# Side chains at a minibinder interface with a GAF domain

Target, a bacterial GAF domain-containing protein: MTDFDDALQRLQALIQTGDVRGALAVLNARTGHRFTALYRFDDDVLRNVWFFDREQPEREAVEAMPVRASYCVFVRDRRATFRVDDADTDDRVADHPKRDQIRAYCGVPLLDDAGRMFGTVCHFDYRPLRISDENIALMEALAPLLQRYSANAGECEVDDAALALGEAACTSGPSANRPPLSAP

Starting 64-residue minibinder: DEFEEALRFLAERWGVSEDFILRWLEERARRRGYSPEEAEARIEARFLIRLYRFDKGRPPPPPP

Co-folded model of the target and the binder:
Amino acid sequence: MTDFDDALQRLQALIQTGDVRGALAVLNARTGHRFTALYRFDDDVLRNVWFFDREQPEREAVEAMPVRASYCVFVRDRRATFRVDDADTDDRVADHPKRDQIRAYCGVPLLDDAGRMFGTVCHFDYRPLRISDENIALMEALAPLLQRYSANAGECEVDDAALALGEAACTSGPSANRPPLSAP
Amino acid sequence: DEFEEALRFLAERWGVSEDFILRWLEERARRRGYSPEEAEARIEARFLIRLYRFDKGRPPPPPP
Repeated sequence: MTDFDDALQRLQALIQTGDVRGALAVLNARTGHRFTALYRFDDDVLRNVWFFDREQPEREAVEAMPVRASYCVFVRDRRATFRVDDADTDDRVADHPKRDQIRAYCGVPLLDDAGRMFGTVCHFDYRPLRISDENIALMEALAPLLQRYSANAGECEVDDAALALGEAACTSGPSANRPPLSAP
Repeated sequence: DEFEEALRFLAERWGVSEDFILRWLEERARRRGYSPEEAEARIEARFLIRLYRFDKGRPPPPPP
């Protein structure tokens, strides 16, 4: 069994037990990148679902930002893997607000069963770094398995139609009194 | 006002300018077909304030 096949089998087992963050840690350990994360698109808002920081492995983060404020915008718009070894020398990100902070990035699209892109899984760092084609291929091979584990519980979102009618936009079903569990 | 607080806070949190956020909100409104007048301003201001209220109560991410 090849090293790629061994790694893939291990990652699949972690994901199947629900340990997605553990799978991200295993992926991360194969690279020099400090961070490995899974993000979901909520329209034009990027929401973190799973996060691993090798320097602070016990830490979890949940945050939201405009998709355009992240390099994930390039994965979304290209509908393909996007990699930056050094943002300082990559003209594609020259005008991006993260250019001075996030020097290395590699993101892979997450597709649902209908082929629609719903998110990304990515490695990134404050330093310039390269990633092997094998480790990109590993992320791409895992992407279909991550679909089930990328859902977001009870998100509060402004509904344009409800605003026009004066109704609360933050409803998740029959009960309008259920508190939101995460950022809108 | 709370919208201005949200702009200032989120610009710093997200590492972007306040103008970046204003342009982003304008693009959102245009894409949704709202008029640029009253409805657009109210809807996008409430959206930004909701993001701010959620994020303000959370610890910042570690510095880069």

The target's site includes an acidic loop (D43, D44), exposed strands (V45, E63 to P66), a short helix (R68 to C72) and several aromatic residues. All structures and outcomes here are computed, and none has been tested experimentally.

Each trial makes one or two swaps in the template, the best binder so far.

## The second helix and its surroundings

Trial 1 combines R28E and F47L. Binder R28 forms salt bridges with target D43 and D44, while F47 rests on target V45. The interface is predicted to become much weaker, and no reliable pose emerges. Glutamate beside two aspartates probably brings repulsion, though the smaller leucine may contribute.

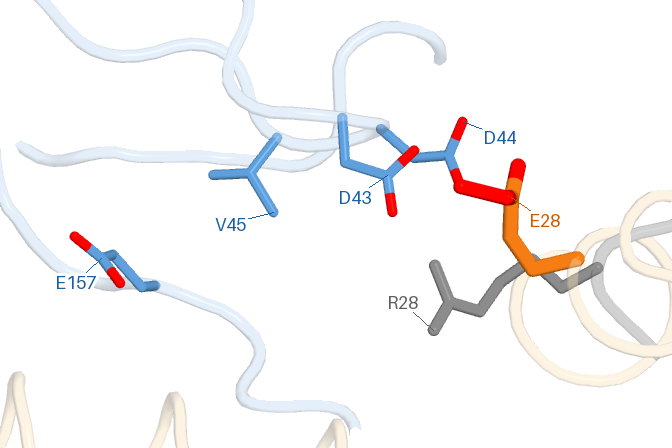
R28E near target D43, D44 and V45, with the old side chain gray, the new one orange and target residues blue. Here and below, any dashes link polar atoms that lie close in one sampled model; some don't hold up in repeat predictions, and the text doesn't count them.

Trial 2 pairs R31Q with F54N. Binder R31 also bridges to target D43 and D44; F54 has no lasting contact. Predicted affinity is essentially unchanged. Neither new residue holds the target, suggesting that the R31 bridges are dispensable or their loss is offset.

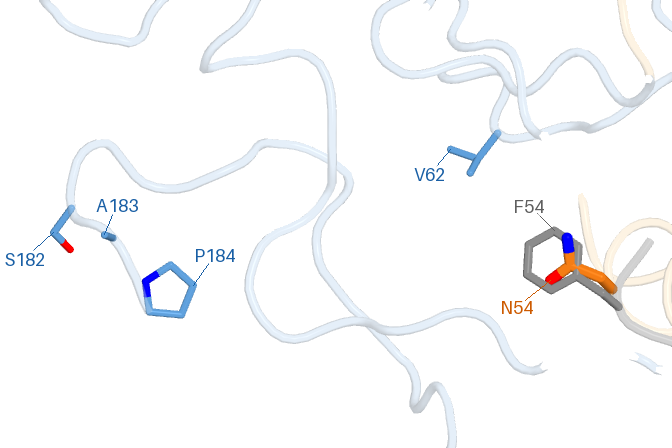
F54N near target V62 and S182 to P184.

Trial 3, L22I, changes a residue with no consistent target contact. The computed binding call is unchanged. Isoleucine makes none either, as suits a conservative swap outside the interface.

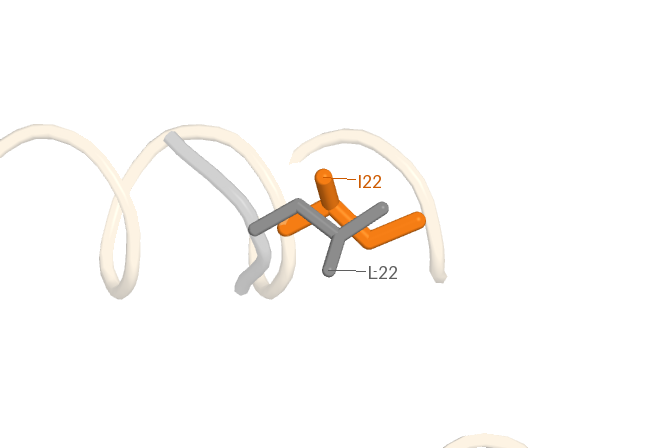
L22I, with no target residue close enough to draw.

Trial 4 introduces F20S and R28K. Binder F20 lies against target P66, R68, A69 and P97, and R28 against the aspartates. The result is a steep decline in predicted binding, without a dependable pose. Serine gives up a broad nonpolar surface, and lysine keeps the charge but not arginine's hydrogen-bonding geometry. Either could matter.

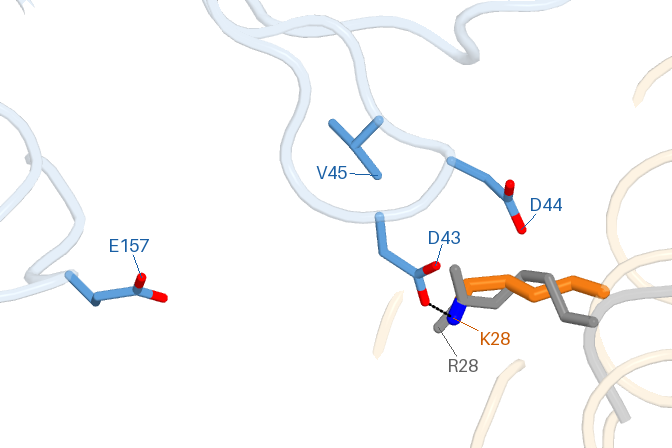
R28K near target D43, D44 and V45.

Trial 5 makes F20Y and P62L, at that same phenylalanine and at a tail proline touching target R59. The binder is predicted to be far looser and cannot be placed with confidence. The added hydroxyl may fit poorly, or the tail may need proline's stiffness.

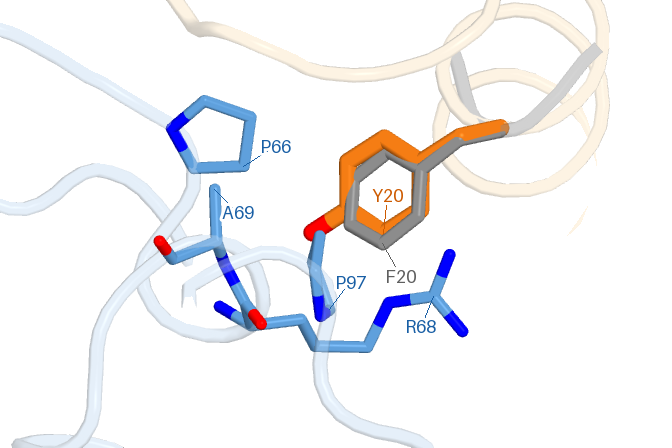
F20Y laid onto the earlier pose, near target P66, R68, A69 and P97.

Trial 6, R28H with R31K, replaces both arginines that bridge to target D43 and D44. The pair is predicted to destabilize binding. The pose shifts, H28 keeps only a hydrogen bond to target D44, and K31 has no stable partner. Since losing R31 is tolerated in trial 2, position 28 is the likelier cause.

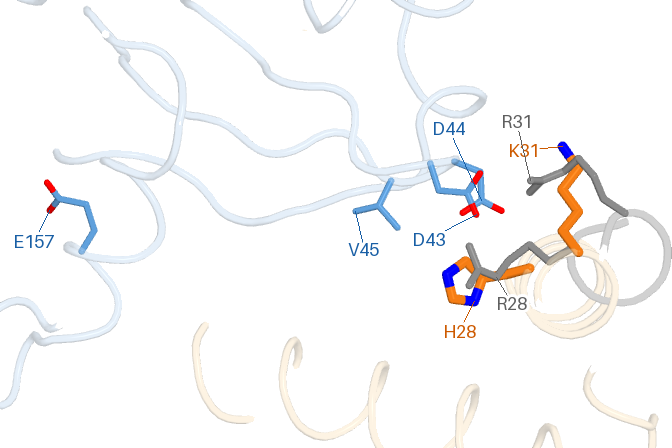
R28H and R31K near target D43, D44 and V45.

## The loops and the first helix

Trial 7, Y34E, changes a loop residue that grazes target D160. The modelled interface becomes neither stronger nor weaker. E34 finds no partner, and in the shifted pose binder R32 loses its bridges to target D43 and D160, which thus seem expendable.

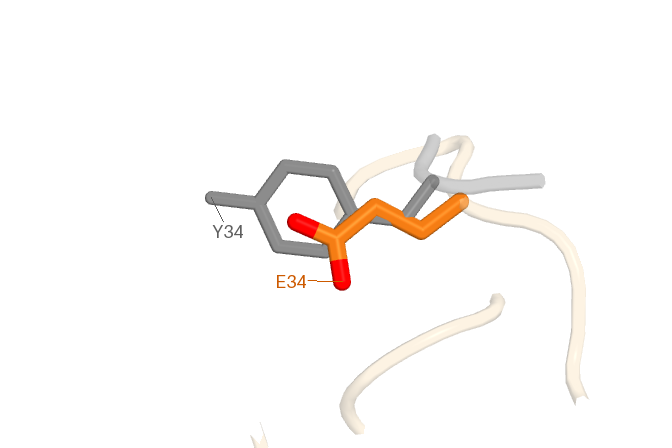
Y34E, with the old binder laid onto the new pose and no target residue close enough to draw.

Trial 8 combines Y34H, at that lightly touching position, with R58F, where arginine leans on target V62. The binder shows a large loss of predicted affinity, and its placement is uncertain. The tolerance of Y34E points toward R58F, without isolating it.

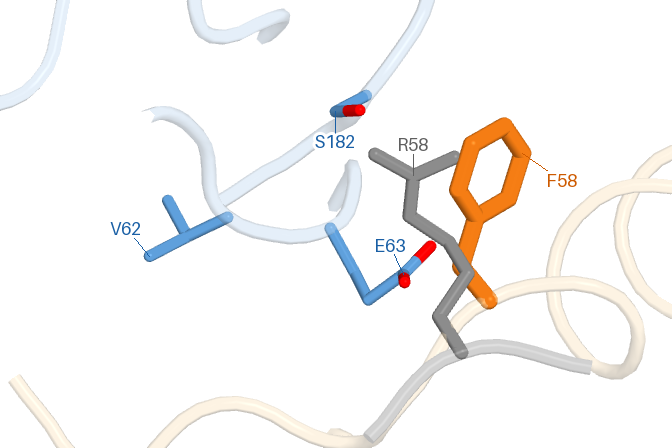
R58F near target V62, E63 and S182.

Trial 9 is W14M. The tryptophan covers target A64, M65 and P66 and hydrogen-bonds to the A64 backbone, while its own backbone bonds to target K98. Computed binding is greatly weakened, with no credible pose. Methionine is hydrophobic too, so the flat ring and its NH donor are probably what count.

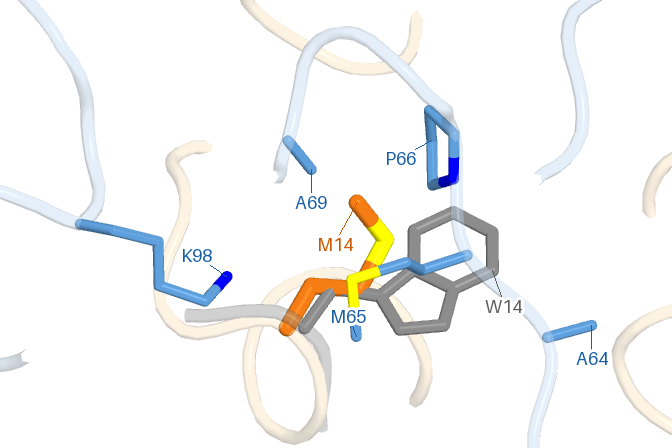
W14M laid onto the earlier pose, near target A64 to P66, A69 and K98.

Trial 10, P61R, replaces a proline that brushes target R59 and E63. Predicted binding hardly moves. Yet in the altered pose R61 bridges to target E63, hydrogen-bonds to N48 and the A61 backbone, and packs against F51 and V62. Ordering and desolvating a flexible side chain may cancel those gains.

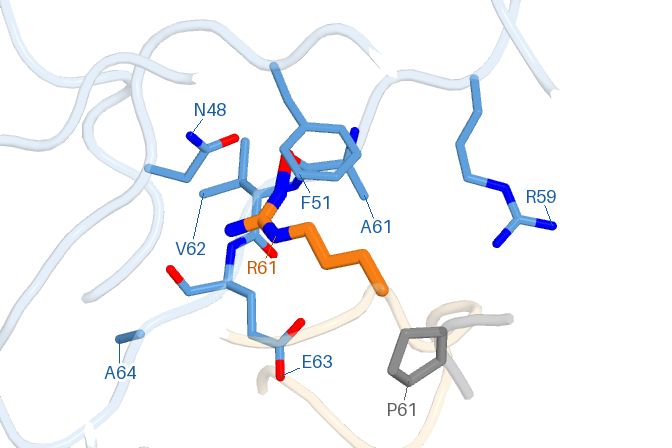
P61R near target N48, F51 and A61 to E63.

## The third helix and the tail

Trial 11 pairs I43D with F54E. Binder I43 only skims target D160, and F54 has no regular contact. The binder is predicted to be tighter, and it becomes the template. The pose shifts and binder R13 and D55 pack against target E63, but neither new residue touches the target steadily. The contacts do not clearly explain the gain.

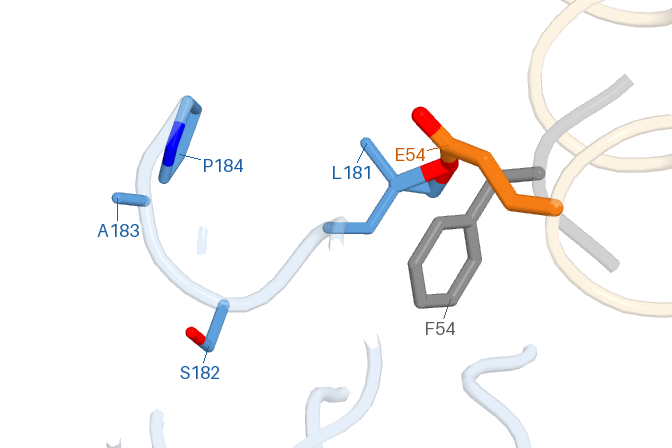
F54E near target L181 to P184.

Trial 12 makes E27D and P63Q. Binder E27 bridges to target R68, and the P63 backbone hydrogen-bonds to target R34. The pair is predicted to be neutral for binding. D27 keeps the bridge, while Q63 packs against target M65 and hydrogen-bonds to K98. Binder P64 leaves target Y126 for Y39, Y71 and Y105, so gains and losses may balance.

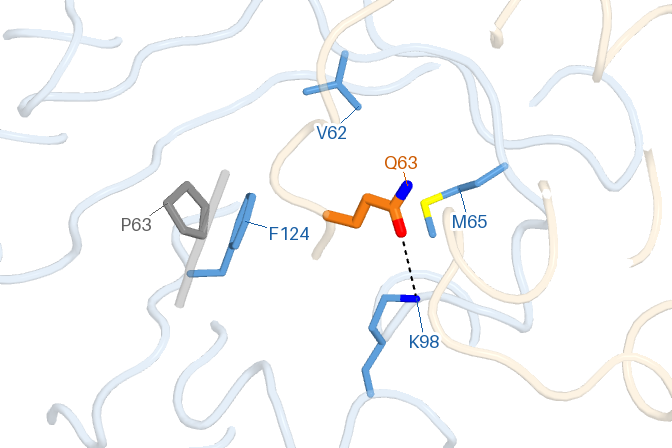
P63Q near target M65, K98 and F124, with the old binder laid onto the new pose.

Trial 13 combines R46E and D55L. Binder R46 now has no steady partner, while D55 sits against the like-charged target E63. The predicted interface becomes stronger, and both swaps enter the template. E46 stays out of contact, L55 packs against target E63 and A64, and binder W14 gains contacts with both. Replacing repulsion with nonpolar packing is the likely benefit, although D55L is not tested alone.

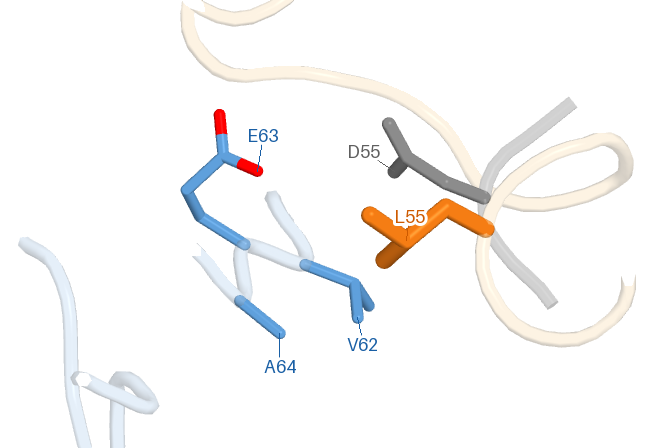
D55L near target V62, E63 and A64.

## The aromatic face and the tail's tip

Trial 14 introduces W24I and L51Q. Binder W24 spans target D44, V45, P66 and R68, hydrogen-bonding to D44; L51 lightly touches target R47 and A64. Predicted affinity falls sharply. In the shifted pose, I24 reaches only target P66 and R68, and Q51 remains marginal. Losing the ring's reach and hydrogen bond probably matters most.

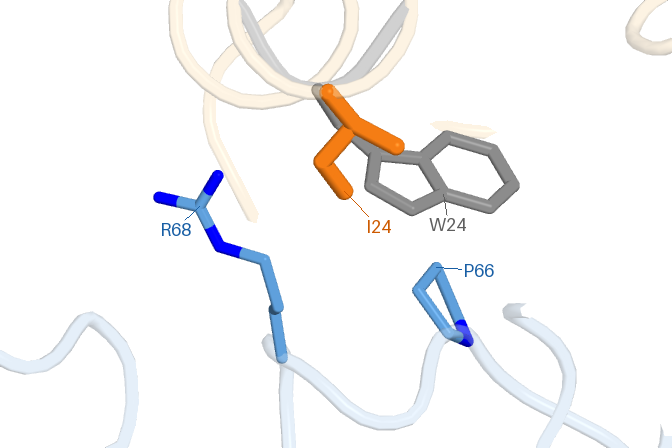
W24I near target P66 and R68, with the old binder laid onto the new pose.

Trial 15 pairs R13K with F20D. Binder R13 bridges to target E63 and hydrogen-bonds to the V62 backbone, while F20 covers the patch around target P66. Computed binding is much weakened. K13 keeps the bridge but loses the backbone bond, and D20 merely grazes target P97 as the pose moves. A small, charged residue likely suits this patch poorly.

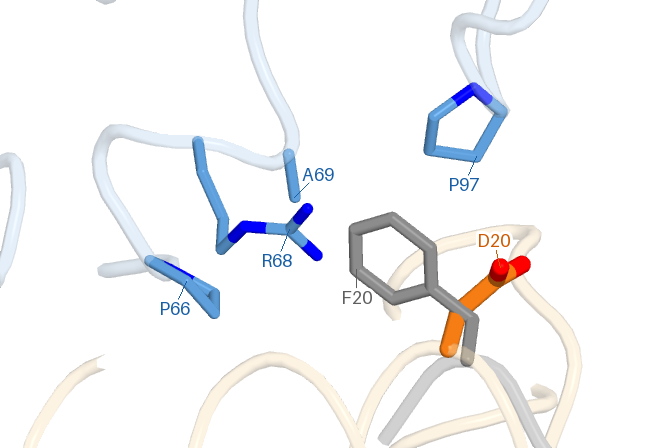
F20D near target P66, R68, A69 and P97.

Trial 16 makes P63Q alone, where proline now only brushes target R34 and Y126. Predicted binding improves, and the swap is carried forward. Q63 hydrogen-bonds to target E63 and K98 and packs against M65, while binder P62 and P64 gain target F124 and Y39, respectively. The amide, both donor and acceptor, seems suited to this mixed charge. The contrast with trial 12 could reflect E27D or the changed template.

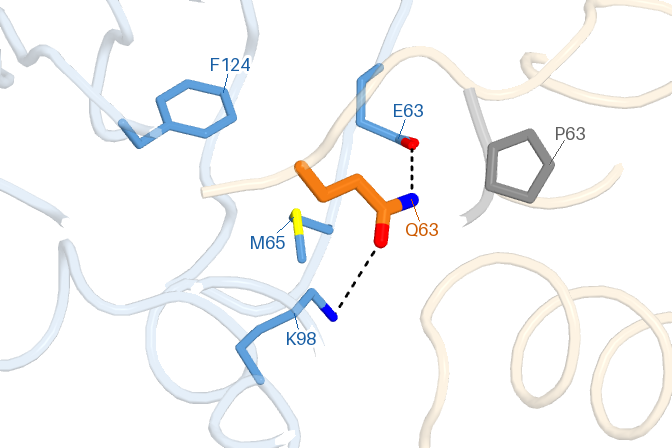
P63Q near target E63, M65, K98 and F124, with the old binder laid onto the new pose.

Trial 17 combines R28W and P64L. Binder R28 bridges to the target aspartates; P64 nestles against target Y39, C72, Y105 and F124, with a backbone bond to Y71. The binder is predicted to be far looser. W28 hydrogen-bonds to target D43 and touches D44 but forms no salt bridge, and L64 moves toward target F35, F124 and Y126. Disruption at either site could be responsible.

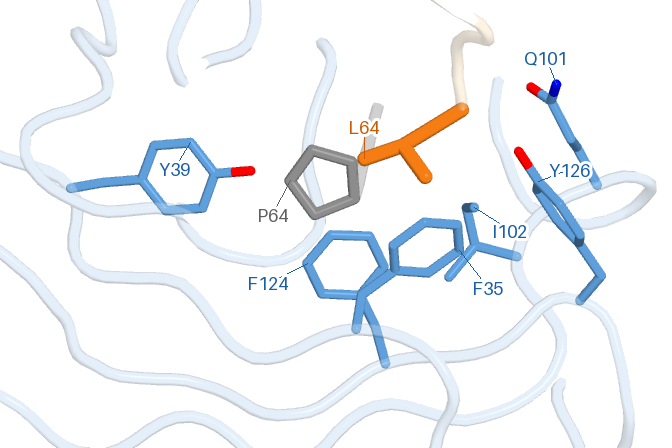
P64L near target F35, Y39, F124 and Y126, with the old binder laid onto the new pose.

## The whole interface

The best design comes from trial 16 and carries I43D, R46E, F54E, D55L and P63Q. It is predicted to bind far better than the start, with a confidently modelled interface in which binder E54 also bridges to target R47.

Final sequence: DEFEEALRFLAERWGVSEDFILRWLEERARRRGYSPEEAEARDEAEFLIRLYRELKGRPPPPQP

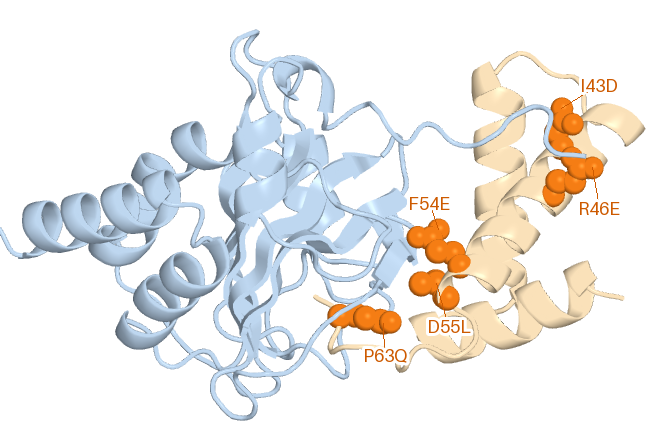
The final complex, with the target pale blue, the binder pale orange and side chains that differ from the start as orange spheres.

The predictions favor an aromatic face on the binder: W14 over target A64 to P66, with F20 and W24 around target P66 and R68. They favor arginine at binder position 28 facing target D43 and D44, nonpolar leucine at 55 beside target E63 and A64, and glutamine at 63 between target E63 and K98. Binder prolines 62 and 64 fit against the target's aromatic residues, and R58 appears worth keeping. Only positions 14 and 63 among these are tested singly, so the rest are inferences from paired swaps. Avoid shrinking the aromatic side chains, replacing R28, or setting acidic residues against the target's acidic ones.